# Fitting a nanobody to a basic helix-hairpin-helix surface

This site on a bacterial helix-hairpin-helix domain-containing protein poses a mixed chemical problem. Lysines and arginines lie beside a small nonpolar patch and glycine-containing loops, so a binder must accommodate charge, hydrocarbon and exposed backbone together.

Target sequence: MEPSNLLPDREKASDMPNVGKPATRALTAAGYVQLEQFTKLTEAEVLKLHGVGPKAIRIIREALAANGQSFAE

Starting nanobody: QVQLVESGGGLVQAGGSLRLSCAASGFTFSDHDMGWYRQAPGKQRELVAAILNDGEGFYADFVEGRFTISRGNAKNTVYLQMNSLSVEDTAVYYCATWEGDDDDSEPGYWGQGTQVTVSS

Here is the predicted structure of the unmutated complex.
Amino acid sequence: MEPSNLLPDREKASDMPNVGKPATRALTAAGYVQLEQFTKLTEAEVLKLHGVGPKAIRIIREALAANGQSFAE
Amino acid sequence: QVQLVESGGGLVQAGGSLRLSCAASGFTFSDHDMGWYRQAPGKQRELVAAILNDGEGFYADFVEGRFTISRGNAKNTVYLQMNSLSVEDTAVYYCATWEGDDDDSEPGYWGQGTQVTVSS
């Protein structure tokens, strides 16, 4: 039996919705790789990132809402 | 073939209002997201507002509730209502459209721009 190394940490790595390769690249480069991180950011702050357009923002907002979460105000 | 033509710019006193229009042709307007960008001398072009094909609007933080983007799909036109203008809003304003679902690209097509000049 392998220790917990095998389970939760790997399954937790990808809760981001598909926002396309360019937006994913921009978000990853800025350090945003988990959905919950966006609860600390406003939509306008994320929209400033080069490669992140309004459709990516809507996709993230909808993913947050599905978890009962939202962007910061 | 794709054509975006801005109008409504001009000289306005601080605190005043302008309404920009962008007439579009050469593509299926109602399927496309649209945006307004601006560029002041010596600065990078920056997004002011965007409107998705279903009518939802998004705004840069500097807009601070002063501008409203809207679209008239029957007229193939996108609008920017600009209120409470200040000298920092002086720039060339460009209409733009995104192609499909490519979020990384700059918008695919741009208008020629319309000058907005706000005097104190």

All structures and binding outcomes here are computed, not measured. Numbering runs sequentially along each chain, and residues belong to the binder unless marked as the target's.

At the start, Ala50, Leu52 and Phe58 of CDR2 and Trp98 of CDR3 surround target Pro54. Salt bridges join Asp33 to target Lys55, Asp54 to target Arg58, Glu56 to target Arg58 and Arg61, and Asp61 to target Lys48.

## Round 1

The L52W/D54M/D103Y change is predicted to hurt binding badly. No reliable pose emerges. In CDR2, tryptophan may crowd the space Leu52 fills against target Pro54 and Arg58, while methionine cannot keep Asp54's salt bridge. Asp103 in CDR3 has no stable contact to lose.

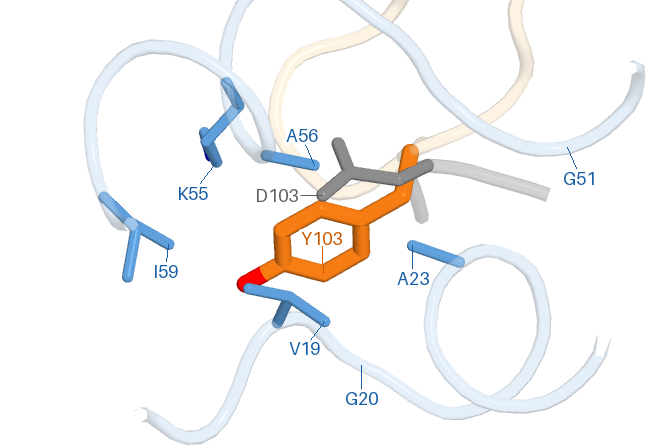
D103Y near target Val19, Lys55 and Ala56, with the old side chain gray, the new one orange and target residues blue. Here and below, any dashes link polar atoms that lie close in one sampled model; the discussion ignores those that don't recur across predictions.

## Round 2

The binder bearing D104R/S105G is predicted to stick better than the starting design, and both substitutions carry forward. These CDR3 positions previously make no lasting contact. Now both graze target Pro22, and Gly105 also brushes target Gly51 and Val52. Elsewhere, Leu52 gains packing against target Lys55, and Glu56 against target Arg58. Glycine's flexibility may help the loop settle.

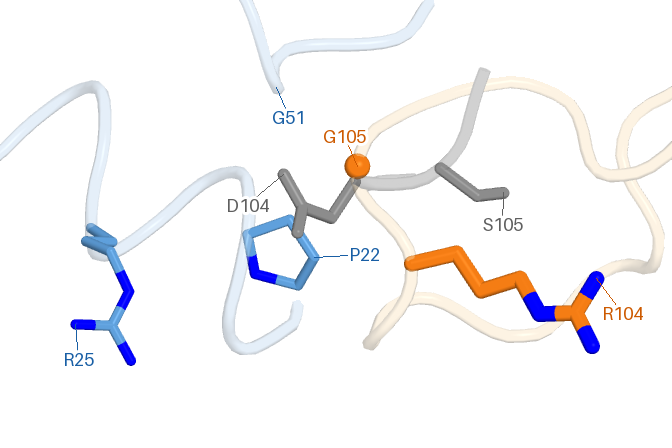
D104R/S105G beside target Pro22, Arg25 and Gly51.

## Round 3

L52W/F58Y yields a binder expected to grip far less firmly than the best design so far. Both original side chains rest on target Pro54, and the variant cannot be placed with confidence. A second failure with Trp52 suggests limited room, although Tyr58's added hydroxyl may contribute.

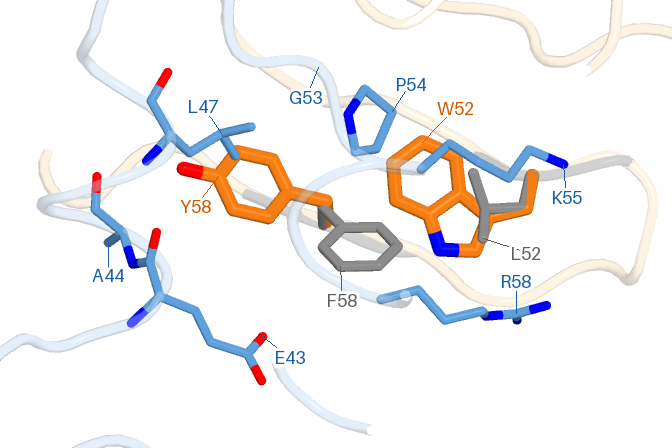
L52W/F58Y laid onto the earlier design's pose, near target Leu47, Pro54 and Arg58.

## Round 4

Consider F58Q/G105I/E106N, which sharply worsens predicted binding. Gln58 hydrogen-bonds to the backbone of target Pro54 but loses phenylalanine's contact with target Arg61. Ile105 presses on target Pro22, and Asn106, like the glutamate before it, only skims target His50. The new bond may not repay burying a polar amide.

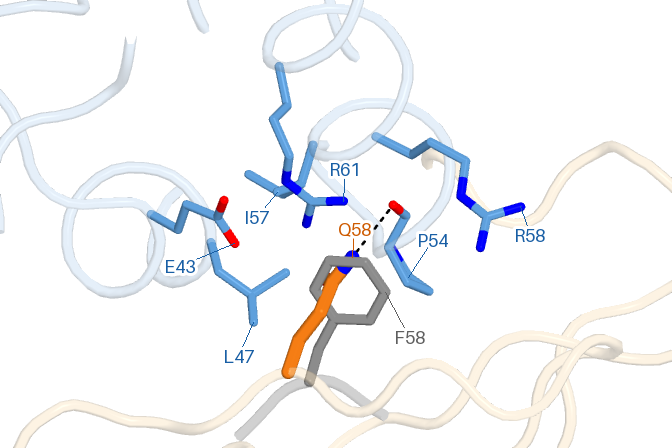
F58Q among target Pro54, Ile57 and Arg61.

## Round 5

The W98Y/D102Y change helps modelled binding and is kept. Tyr98 lies against target Pro54 as tryptophan does, an arrangement common for aromatic rings and proline. Position 102 goes from brushing target Val19, Gly20 and Pro22 to brushing only the glycine, and Glu56 loses its packing against target Arg58. These contacts do not explain the gain.

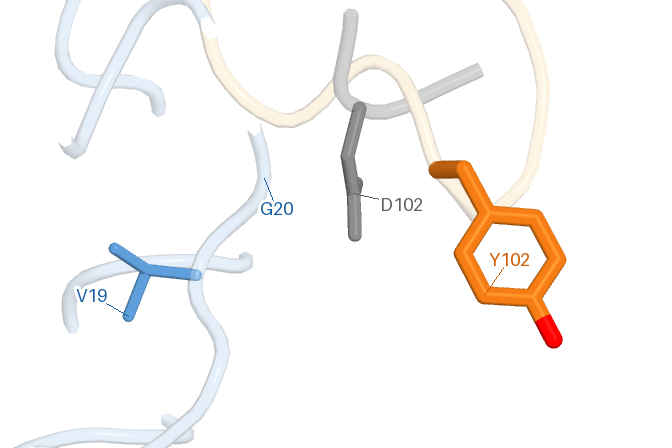
D102Y beside target Val19 and Gly20.

## Round 6

The binder bearing Y98W/E106G is predicted to stick worse than the best design so far. Trp98 still covers target Pro54, but Gly106 gives up glutamate's hydrogen bond and packing with target His50. That loss is a plausible cause, though the ring swap may share the cost.

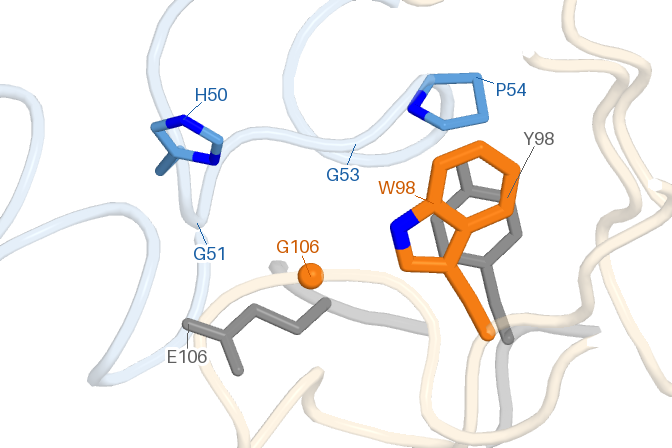
Y98W/E106G near target His50 and Pro54.

## Round 7

E56Q/Y98R yields a binder with a much weaker computed grip. Its pose is unresolved. Glutamine removes the charge that pairs with target Arg58 and Arg61, while arginine replaces the ring on target Pro54. Both make the binder more positive, which probably suits this basic surface poorly.

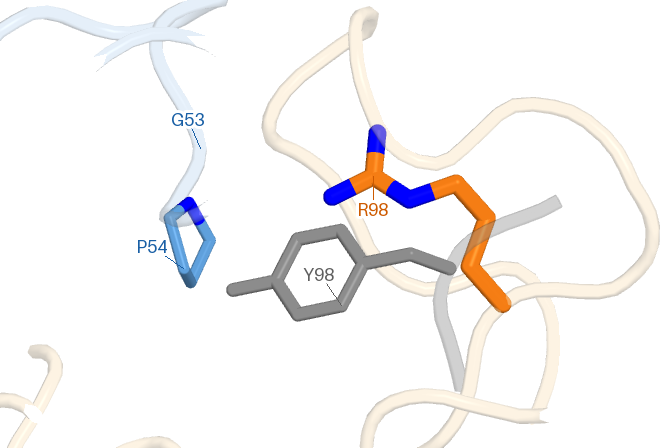
Y98R beside target Gly53 and Pro54.

## Round 8

Consider Y102L/R104A, which leaves predicted binding about the same and is not adopted. In the best design so far, Arg104 now lies against target Val19, Lys55, Ala56 and Ile59. Ala104 retains only target Ala56 of these, but keeps the backbone hydrogen bond to target Gly53. Leu102 may compensate, packing against target Asn18 and Gly20 where tyrosine makes only a glancing contact.

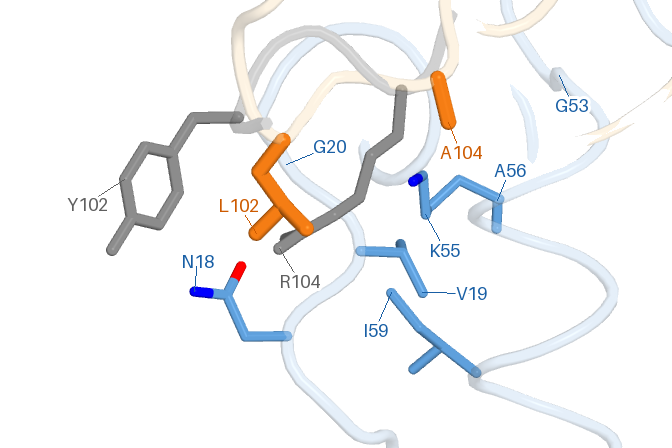
Y102L/R104A near target Asn18, Gly20, Gly53 and Ala56.

## Round 9

The E56D/Y98W change greatly hurts computed binding. Yet Asp56 keeps both salt bridges, Trp98 meets target Pro54, and Gly105 gains a backbone hydrogen bond with target Gly53. The contacts leave the drop unexplained, although the shorter acid might bridge with poorer geometry.

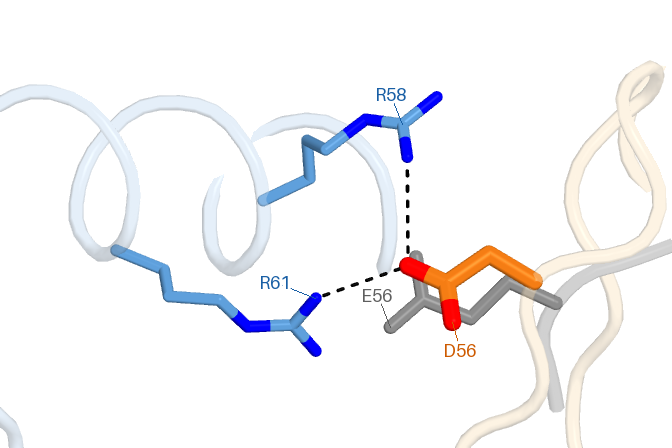
E56D beside target Arg58 and Arg61.

## Round 10

The binder bearing F58M/Y102E/E106D is predicted to stick better than the best design so far, and replaces it. Flexible, nonpolar Met58 keeps phenylalanine's packing against target Leu47, Pro54 and Ile57, though not target Arg61. Asp106 retains the hydrogen bond to target His50, no longer packs against it, and adds a bond to the backbone of target Gly51. Asn53 gains one to target Lys55, while position 102 still just grazes target Gly20. The added hydrogen bonds may account for the improvement.

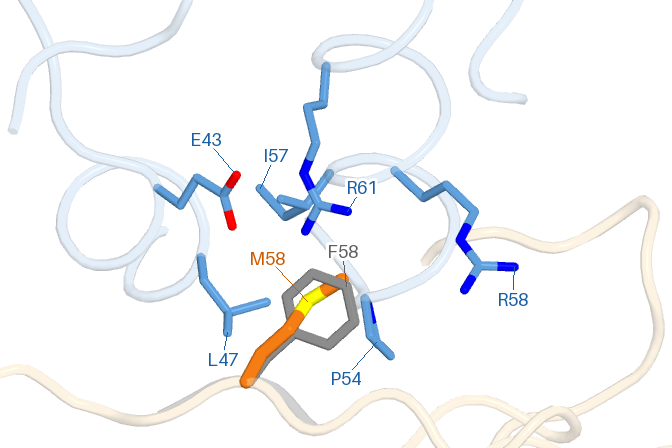
F58M among target Leu47, Pro54 and Ile57.

## Round 11

D33E/L52D/D106E yields a binder expected to grip far less firmly. No dependable pose is found. Asp52 puts charge where leucine covers target Pro54, and the longer acids at 33 and 106 may misalign bonds to target Lys55 and His50.

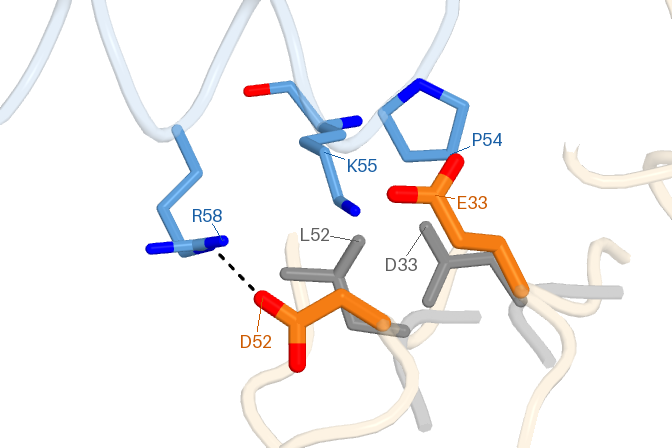
D33E/L52D near target Pro54, Lys55 and Arg58.

## Round 12

Consider E56Y/R104Y/D106S, which makes modelled binding much worse. Tyr56 trades two salt bridges for a hydrogen bond and packing with target Arg61. Tyr104 and Ser106 lose their predecessors' hydrogen bonds and merely brush target Gly51 and His50, respectively. Asp33 and Asn53 also release target Lys55, so the damage probably reflects a broadly weakened polar network.

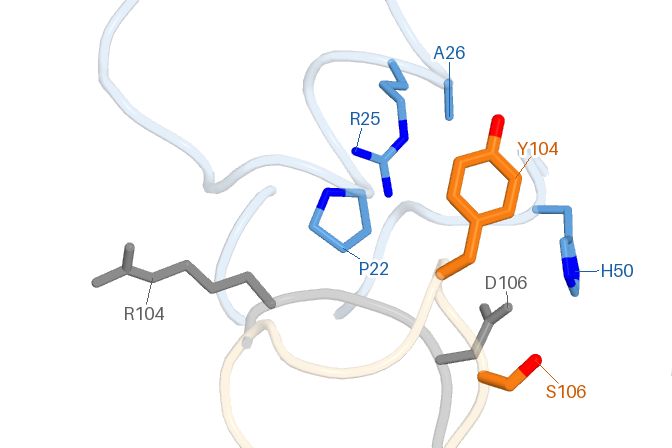
R104Y/D106S near target Pro22, Arg25 and His50, with the old binder laid onto the new pose.

## Round 13

The D54S/Y98N/G105R change is predicted to hurt binding severely. The variant's placement is uncertain. Likely costs include losing the salt bridge to target Arg58, removing a ring from target Pro54, and forcing arginine into glycine's place beside target Gly51 through Gly53.

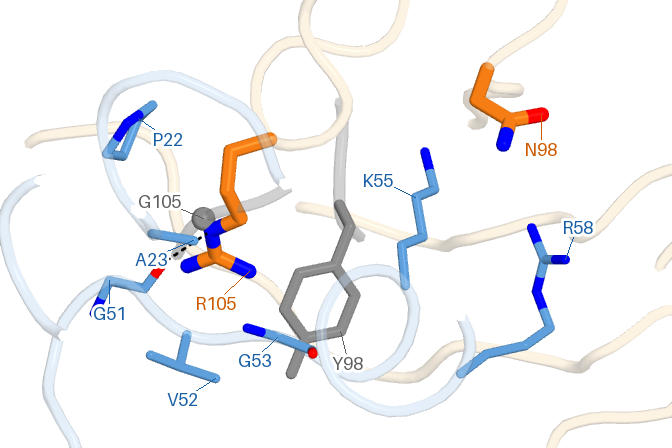
Y98N/G105R near target Pro22, Gly51 and Gly53.

## Round 14

The binder bearing S30K/M58F/Y98F is computed to stick worse than the best design so far. Position 30 in CDR1 makes no stable contact either way. Phe58 lacks methionine's contact with target Leu47, while Phe98 stays on target Pro54. The lost packing, missing hydroxyl or added positive charge could each matter.

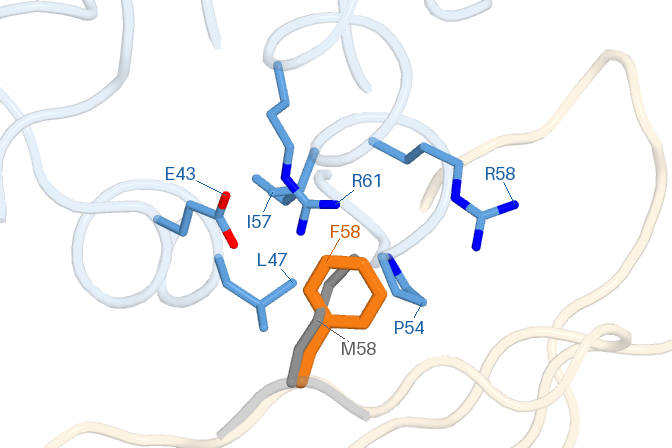
M58F among target Leu47, Pro54 and Ile57.

## Round 15

D103N/R104S/G105P yields a binder with a far weaker predicted grip. Asn103 loses a light touch on target Pro22, and Ser104 loses both arginine's packing and the backbone bond to target Gly53. Pro105 sits against target Pro22 and Gly51, but its rigid backbone may pull its neighbours out of place.

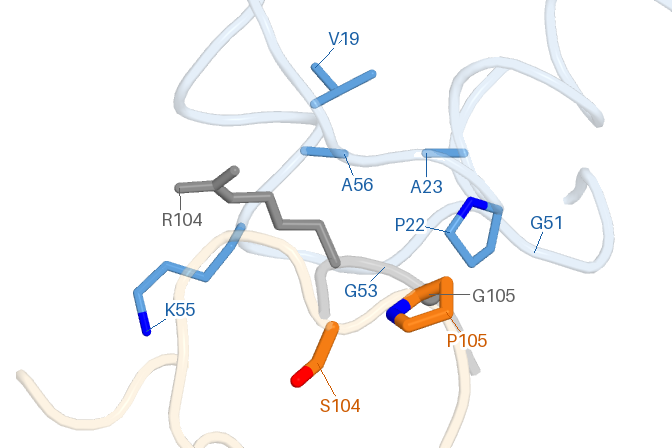
R104S/G105P near target Pro22, Gly51, Gly53 and Ala56.

## Round 16

Consider L52F/G105A, which greatly worsens predicted binding. Phe52 meets the same target residues as leucine, and Ala105 presses on target Gly51, which glycine only skims. However, the pose shifts: Asp33 and Asn53 lose target Lys55, and Arg104 loses target Val19. Extra bulk at either position may displace the binder.

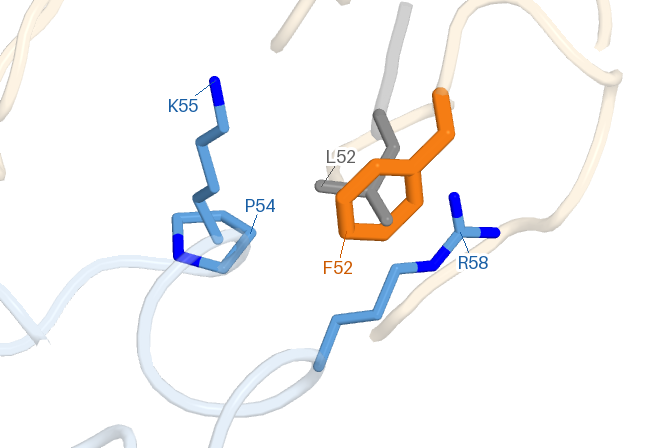
L52F beside target Pro54, Lys55 and Arg58.

## The resulting design

The best design overall comes from round 10 and carries F58M/W98Y/D102E/D104R/S105G/E106D. It is predicted to bind far better than the start, with a confidently modelled interface.

Final sequence: QVQLVESGGGLVQAGGSLRLSCAASGFTFSDHDMGWYRQAPGKQRELVAAILNDGEGMYADFVEGRFTISRGNAKNTVYLQMNSLSVEDTAVYYCATYEGDEDRGDPGYWGQGTQVTVSS

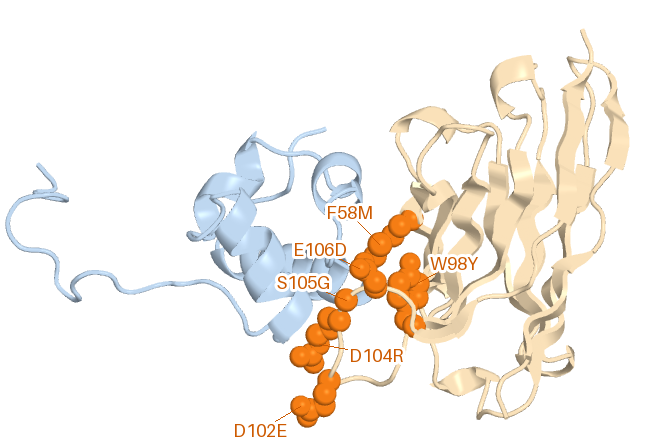
The final complex, with the target pale blue, the binder pale orange and side chains that differ from the start as orange spheres.

## What this target wants

The predictions favor a snug, largely nonpolar cover over target Pro54, built from Ala50, Leu52, Met58 and Tyr98, with framework Leu47 against the target's own Leu47. Around it, they favor acids at 33, 54, 56 and 61 facing the target's lysines and arginines, with glutamate at 56 and a further hydrogen bond from Asn53.

In CDR3, they favor a close approach to the target's backbone: position 104 bonded to target Gly53, glycine at 105, and Asp106 bonded to target His50 and Gly51. Position 102 accepts varied side chains, and alanine can serve at 104, at least alongside Leu102.

They disfavor aromatic or acidic residues at 52, nonaromatic polar residues at 98, larger residues at 105, and removal of the salt-bridging acids. Every round changes several positions, so these preferences are inferences from combinations.